A binder for an AlpA family phage regulatory protein from Janthinobacterium sp. FT14W faces a surface of mixed chemistry. Charged and polar groups, which give up water at a cost, lie among aromatic and aliphatic side chains that gain from burial. The binder here is a 116-residue nanobody. All structures and binding outcomes below are computed predictions, not measurements.

Target sequence (possibly one domain of the protein): MENKRMFKQKRHISTQTDYQSDELIFPQNETKKTTMPKHFQELIDAARENPNRGVLRAHPAAKKAGYAISTLWRDVKAGVFVKPIQISVRSVAWIEIEIDAILAAKTLMSRTNQKIDMKQFVELLSAPITHSDID

Starting nanobody: EVQLQASGGGLVQAGGSLRLSCAASRSLSDFEFAGWYRQAPGKQRELVASIAITDRTNYPDSVKGRFAISRDNAENTVYLQMNSLKPEDTAVYYCNTEDYDDEEFWGQGTQVTVSS

Predicted starting complex, target first:
């Protein structure tokens, strides 16, 4: 660990590091793929822990998201909406609770005037989460 | 009603290339699947290329590496680029689409003849 227990850091903290910060020669305040803000991470965790994994084909999925079908696919290709799963040789569908999580994130951003990296949100929502957070 | 118009067939010598076009009467975003099939006399119709709405493509081994399917959403057209053609590729080629209600639509065929 290396990290025993000094402190945990909570922060893991906010920042840091080794952490080169930005003053001085700390040219990297880069927080590129930093930790997702707590309330958004809670949305991801709730969706991933939810055992109700029903699916929606394209029409009901787009309707739930408030999209035309073409918009749904554009956002999937841009990485800001979850990819569907293959449910047959010719057909795909979306996991409904993953759509719900995206809508909750957009609602939170809009009503609290916050911005997050939606590509990162989608990646965390639809992929194994333990790899990206801790290691 | 959906109409698919296939074109671009013709006579070509072995080793040559052709590009088939399938123009749809509706937006390609209405279809979950598009594909090209071929049928030679006395043989069963077989898939030679497909493209899903996700852009995932699929090809049988007999044409893999020689054929490429693509689509142009602005022109509502699906293409089949056929390279390194062989006499065994001689067939009537048909385009096919399937919408989100699992309904299939077929174009009229276009003849491709590859001479040695």
């Amino acid at each position: 660990m290396e990290n025993k227990r000094m402190f945990k850091q909570k922060r893991h903290i906010s920042t840091q590091t080794d952490y080169q910060s930005d003053e001085l020669i700390f040219p990297q305040n880069e927080t590129k793929k930093t930790t997702m803000p707590k309330h958004f991470q809670e949305l991801i965790d709730a969706a991933r822990e939810n055992p109700n994994r029903g699916v929606l084909r394209a029409h009901p999925a787009a309707k739930k998201a408030g999209y035309a079908i073409s918009t749904l696919w554009r956002d999937v290709k841009a990485g800001v909406f979850v990819k569907p799963i293959q449910i047959s040789v010719r057909s795909v569908a979306w996991i409904e609770i993953e759509i719900d999580a995206i809508l909750a994130a957009k609602t939170l951003m809009s009503r609290t005037n916050q911005k997050i990296d939606m590509k990162q949100f989608v990646e965390l929502l639809s992929a194994p989460i333990t790899h990206s957070d801790i290691d | 009603e959906v109409q698919l118009q296939a074109s671009g067939g013709g006579l070509v010598q072995a080793g040559g290339s052709l590009r088939l076009s399938c123009a749809a009467s509706r937006s390609l975003s209405d279809f979950e699947f598009a594909g090209w099939y071929r049928q030679a006399p006395g043989k069963q119709r077989e898939l030679v290329a497909s493209i899903a709405i996700t852009d995932r493509t699929n090809y049988p081994d007999s044409v893999k590496g020689r054929f490429a399917i693509s689509r142009d959403n602005a022109e509502n057209t699906v293409y089949l680029q056929m390279n390194s053609l062989k006499p065994e590729d001689t067939a009537v080629y048909y385009c096919n689409t399937e919408d989100y209600d699992d309904e299939e639509f077929w174009g009229q065929g276009t003849q491709v003849t590859v001479s040695s």

Numbering is sequential along each chain and follows no antibody scheme. Substitutions are always in the nanobody, and each candidate is built on and compared with the current lead, initially the starting design.

## Candidate 1

E32->H/D55->E/Y100->Q alters all three CDR loops. The starting design has no reliable placement on the target, so the old residues have no assignable partners. The candidate ranks lower and is also unplaced, leaving the cause unknown.

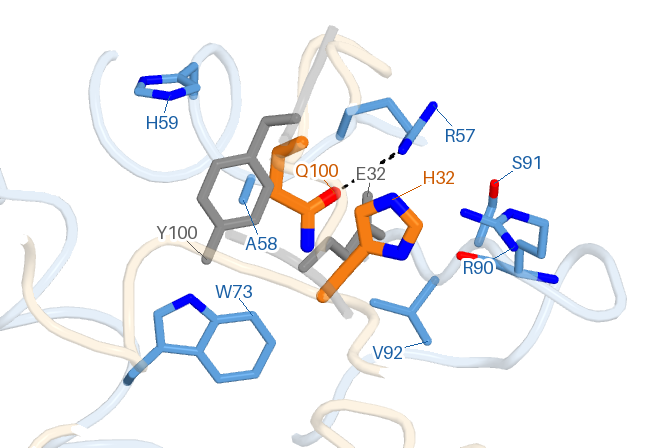
Y100->Q and E32->H near target R57, W73 and R90, with old side chains gray, new ones orange and target residues blue. Each close-up shows one of several predicted models, with close polar atoms joined by dashes; the description keeps to bonds found in a majority of the models.

## Candidate 2

D55->Q neutralizes a CDR2 aspartate with no established partner. Computed binding stays about level. The binding mode remains uncertain, and removing this charge appears to matter little.

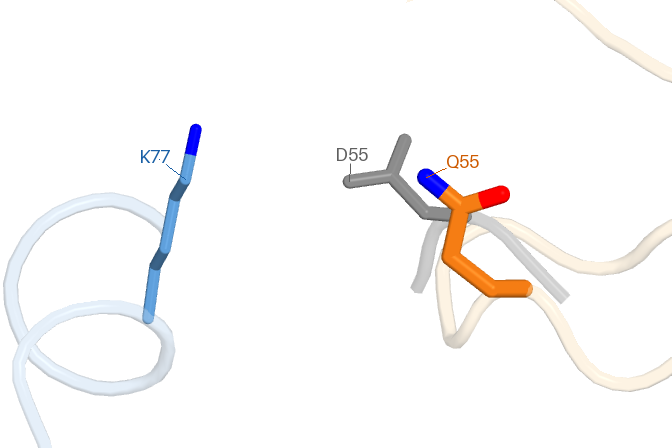
D55->Q with target K77.

## Candidate 3

E32->T shortens and neutralizes a CDR1 glutamate whose contacts are undefined. Computed binding goes down. Since the substitution stands alone, glutamate seems preferable here, although no trustworthy geometry shows why.

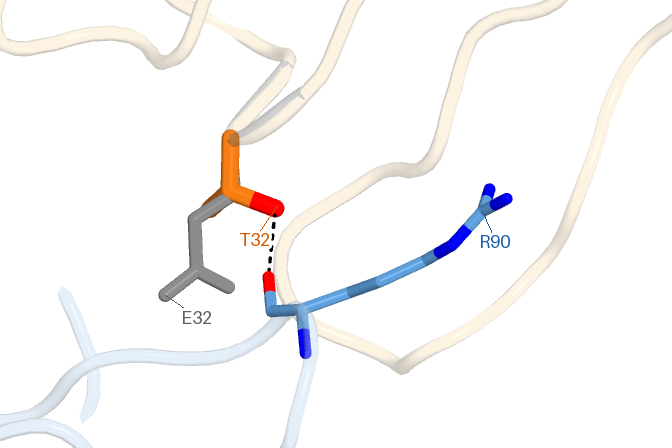
E32->T near target R90, with the old binder laid onto the new pose.

## Candidate 4

E32->K/I53->T/D102->N reverses one charge, removes another and makes a hydrophobic CDR2 position polar, all without known partners. This combination ranks lower. It too is unplaced, and the individual effects cannot be separated.

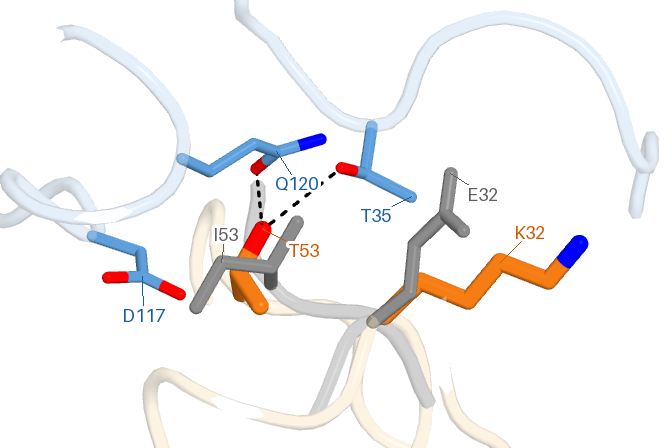
E32->K and I53->T with target T35, D117 and Q120, the old binder laid onto the new pose.

## Candidate 5

R56->K/E98->K/E103->R exchanges one base for another in CDR2 and turns two CDR3 acids into bases. None of the old residues has defined contacts. The modelled interface improves, and this becomes the current lead.

A definite binding mode now emerges. K98 lies against target R90 and hydrogen-bonds to its backbone and to target S91, despite the like charge of target R57 nearby. K56 grazes target Q86, while R103 has no lasting contact. Lysine's long chain and hydrogen-bond donor plausibly suit position 98, but the gain belongs to the set.

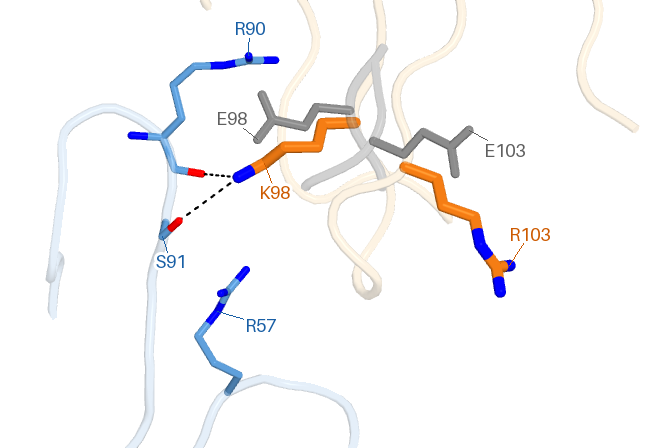
E98->K and E103->R with target R57, R90 and S91.

## Candidate 6

D102->Q replaces the CDR3 aspartate that forms a salt bridge with target R57. The candidate ranks lower and can no longer be placed with confidence. A neutral amide cannot balance arginine's charge, which probably explains the loss.

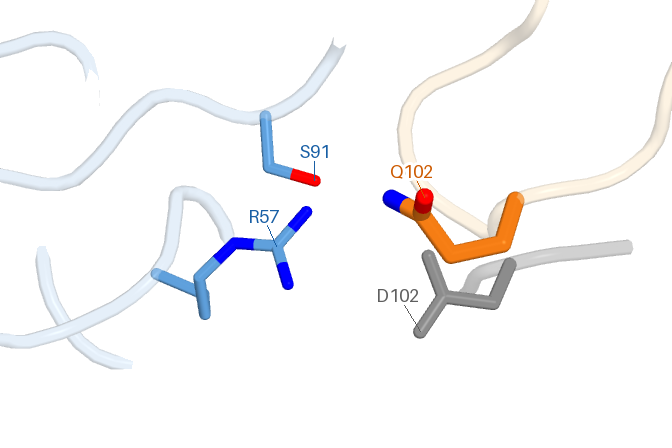
D102->Q with target R57 and S91.

## Candidate 7

Y100->S removes a CDR3 ring that rests on target A58, I69 and W73 and hydrogen-bonds to W73. The ranking hardly moves, and the current lead stays.

Serine only skims this helical patch. Nanobody E32 also loses contacts with target S91 and V92, and nanobody T54 with target W73. The contacts do not explain this tolerance, but a well-packed residue is evidently not always essential in the model.

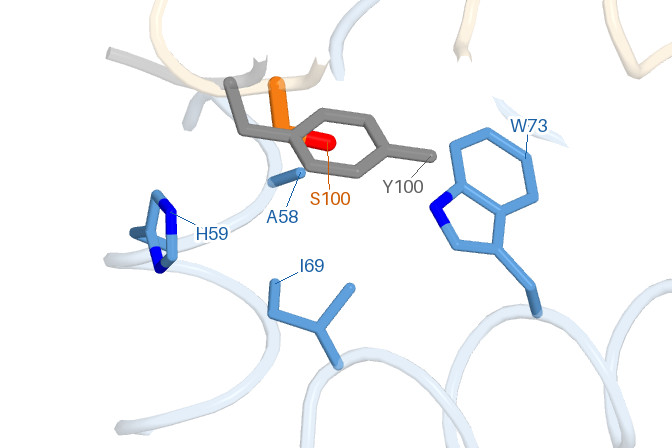
Y100->S with target A58, H59, I69 and W73.

## Candidate 8

A34->M enlarges a CDR1 residue that has no persistent contact with the target. Computed binding goes up, and the substitution joins the current lead. Methionine makes no lasting target contact either. It might support the loop from within the nanobody, but the contacts offer no explanation.

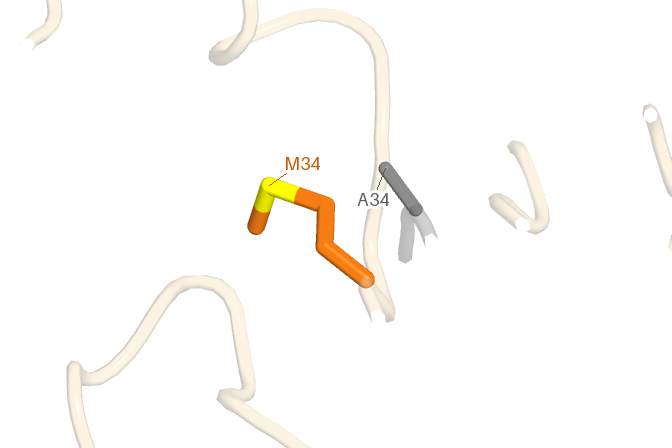
A34->M, with no target residue close enough to be drawn.

## Candidate 9

S50->Q/D101->T/D102->Y changes a serine that brushes target V89, an aspartate hydrogen-bonded to target H59, and the salt-bridge partner of target R57. The modelled interface deteriorates sharply, leaving no dependable placement. Losing D102 was already costly alone and probably contributes, though the other substitutions may share responsibility.

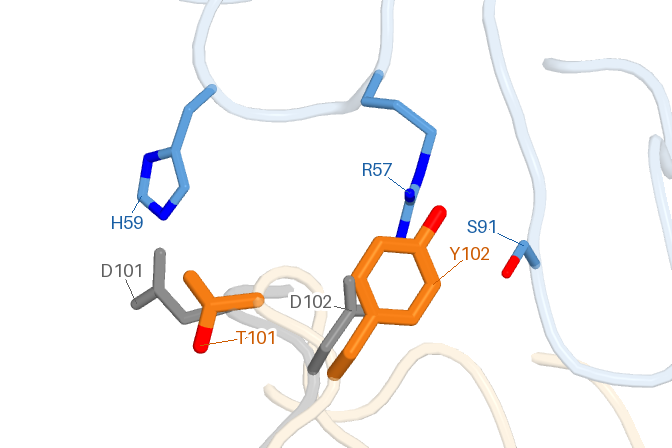
D102->Y and D101->T with target R57, H59 and S91, the variant laid onto the earlier design's pose.

## Candidate 10

D101->P singles out the aspartate that hydrogen-bonds to target H59. Computed binding goes down steeply, and the binding mode becomes uncertain. Proline lacks the carboxylate and restricts the backbone beside D102, so either the missing bond or a distorted CDR3 could be responsible.

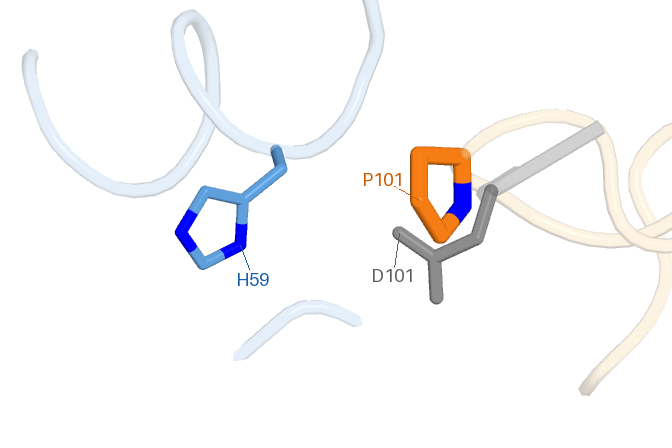
D101->P with target H59.

## Candidate 11

F33->Y adds a hydroxyl to the CDR1 ring lying against target V89 and R90. The candidate ranks about level and is not kept.

Tyrosine holds on to R90 but leaves V89. Nanobody E32 loses its hydrogen bond to target S91, and nanobody T54 its contact with target P84. A flat ring against the arginine may be what this position mainly needs.

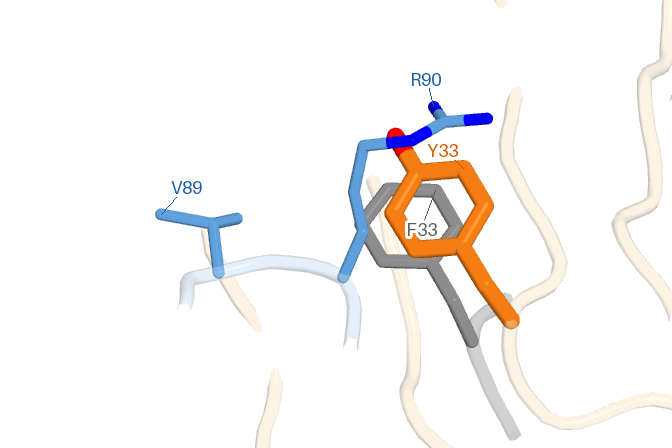
F33->Y with target V89 and R90.

## Candidate 12

A52->V/I53->M/K98->Y changes an alanine just reaching target Q86, an isoleucine seated on target W73 and V92, and the lysine at target R90. Computed binding is essentially unchanged, so the current lead stands.

V52 lightly meets target Q86, V89 and R90, while M53 keeps only W73. Y98 lies against R90 and hydrogen-bonds to it, with no like charge facing target R57. Elsewhere, nanobody Y100 gains contact with target H59, but E104 loses its salt bridge to R90 and E32 its bond to target S91. Gains and losses may cancel.

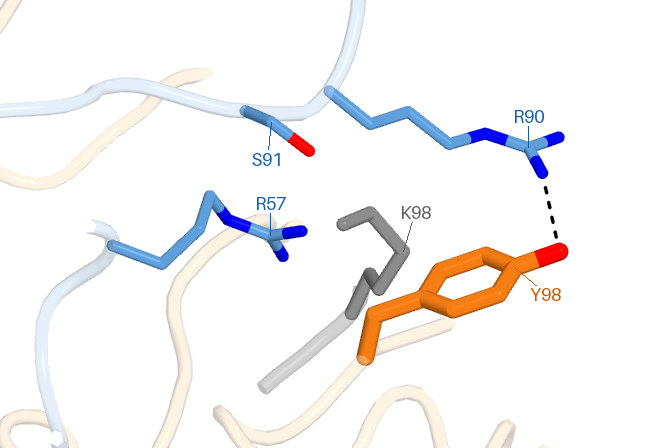
K98->Y with target R57, R90 and S91.

## Candidate 13

T54->N replaces a CDR2 threonine that contacts target P84 and V92 and hydrogen-bonds to target Q86. It ranks lower, without a reliable placement. Asparagine can also hydrogen-bond, but lacks the methyl group and branched shape that probably suit these nonpolar neighbours.

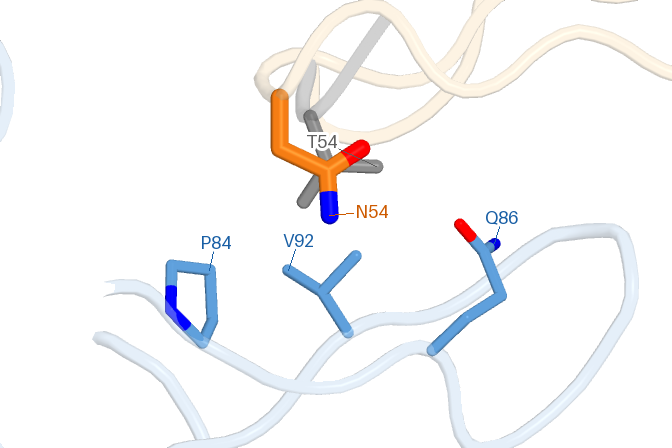
T54->N with target P84, Q86 and V92.

## Candidate 14

E32->Q/A52->S/N58->S alters a glutamate that pairs with target R57 and both contacts and hydrogen-bonds to target S91 and the V92 backbone. Nanobody A52 grazes target Q86, and nanobody N58 rests on target V89.

Computed binding falls a long way, and no clear binding mode survives. Loss of the charge at 32 is a likely contributor, since every candidate replacing E32 has ranked lower, but it is not isolated here.

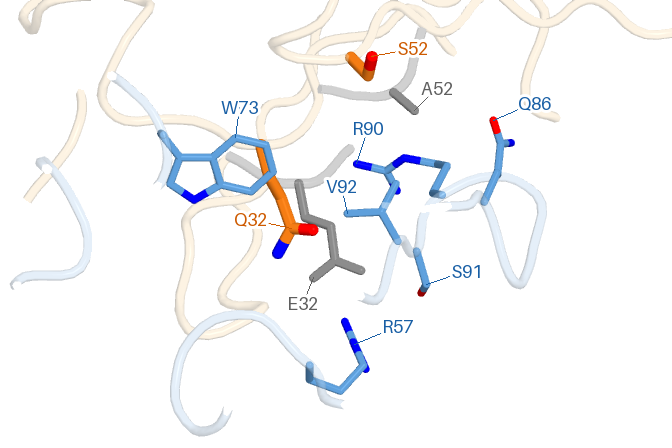
E32->Q and A52->S with target R57, Q86, S91 and V92.

## Candidate 15

I53->V trims one carbon from the side chain touching target W73 and V92. The ranking holds steady, and isoleucine stays. Valine keeps both partners, although nanobody E32 loses its hydrogen bond to target S91. The smaller branched hydrophobe appears sufficient.

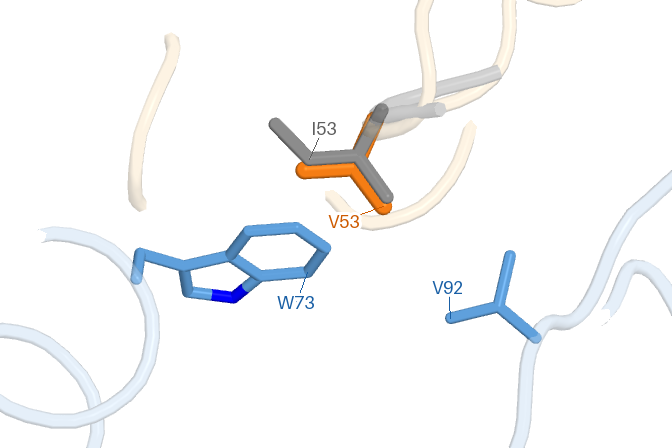
I53->V with target W73 and V92.

## Candidate 16

F33->I/K56->R/K98->E removes the ring against target V89 and R90 and restores two starting residues, replacing lysines that contact target Q86 and R90, respectively. The candidate ranks far lower and cannot be placed reliably. This fits the earlier gain from the lysine-containing set, but losing the ring could matter as well.

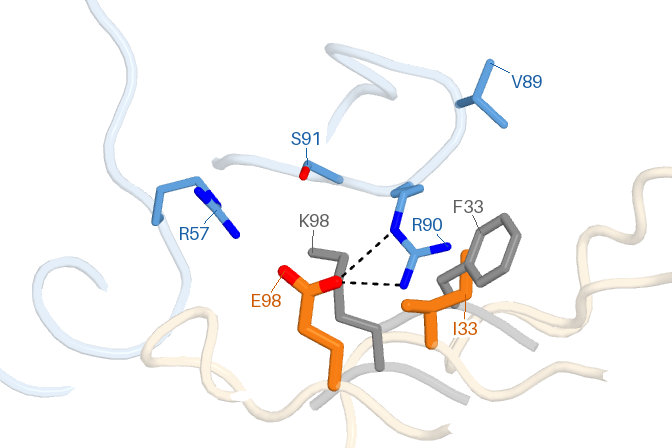
K98->E and F33->I with target R57, V89, R90 and S91.

## Candidate 17

A52->L extends the CDR2 alanine that only just reaches target Q86. The modelled interface improves greatly, making this the current lead.

Leucine settles against target Q86 and R90, while nanobody E32 gives up its hydrogen bond to target S91. Glutamine and arginine have hydrocarbon stretches behind their polar tips, and leucine probably fills space beside them. The shorter valine made only light contact, though it was tried alongside other substitutions.

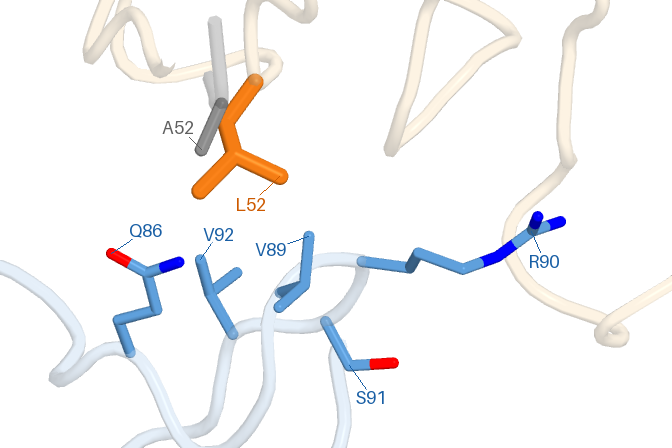
A52->L with target Q86, V89, R90, S91 and V92.

## Candidate 18

F33->M/K98->H/E104->Y changes three neighbours of target R90: the ring that also touches target V89, the lysine bonded to the R90 backbone, and a salt-bridging glutamate. Computed binding goes down sharply.

All three replacements still touch R90, but the backbone hydrogen bond, the salt bridge and the V89 contact disappear. Nanobody E32 also stops packing against target V92. Contact alone seems a poor substitute for matched chemistry, though no single substitution can be blamed.

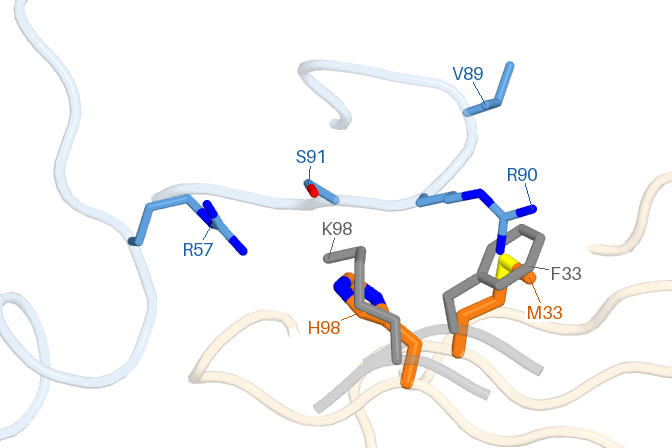
K98->H and F33->M with target R57, V89, R90 and S91.

## What this target wants

The best design is candidate 17, carrying A34->M/A52->L/R56->K/E98->K/E103->R. It ranks far higher than the start, with a moderately confident predicted interface.

Final nanobody: EVQLQASGGGLVQAGGSLRLSCAASRSLSDFEFMGWYRQAPGKQRELVASILITDKTNYPDSVKGRFAISRDNAENTVYLQMNSLKPEDTAVYYCNTKDYDDREFWGQGTQVTVSS

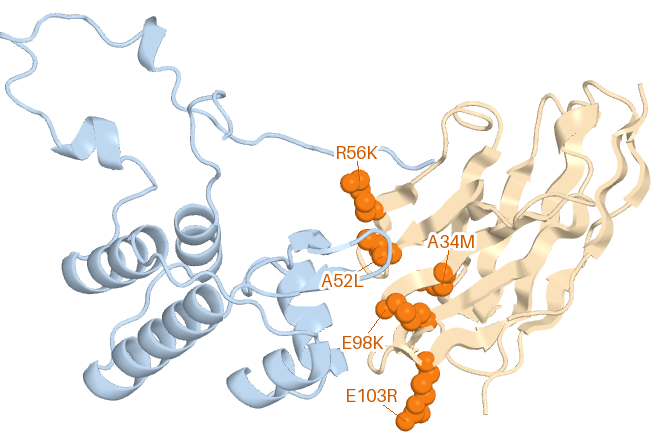
The final complex, target pale blue and binder pale orange, with side chains that differ from the start as orange spheres.

The predictions favor acids at nanobody 32 and 102, facing target R57, and aspartate at 101 beside target H59. Around target R90 they favor mixed chemistry: an aromatic ring at 33, leucine at 52, lysine at 98 and glutamate at 104, with a hydrogen bond from framework Y37. Leucine gives the largest gain from a lone substitution, whereas positions 98 and 104 were varied only in combinations, and Y37 not at all.

Near target W73 and P84, the model favors a hydrophobe at 53 and threonine at 54. Position 100 tolerates serine despite the contacts tyrosine makes, and methionine at 34 helps without steadily touching the target.

The predictions weigh against neutralizing the acids that face target R57, placing proline at 101 or asparagine at 54, and trading the hydrogen bonds and charge pairing around target R90 for packing alone.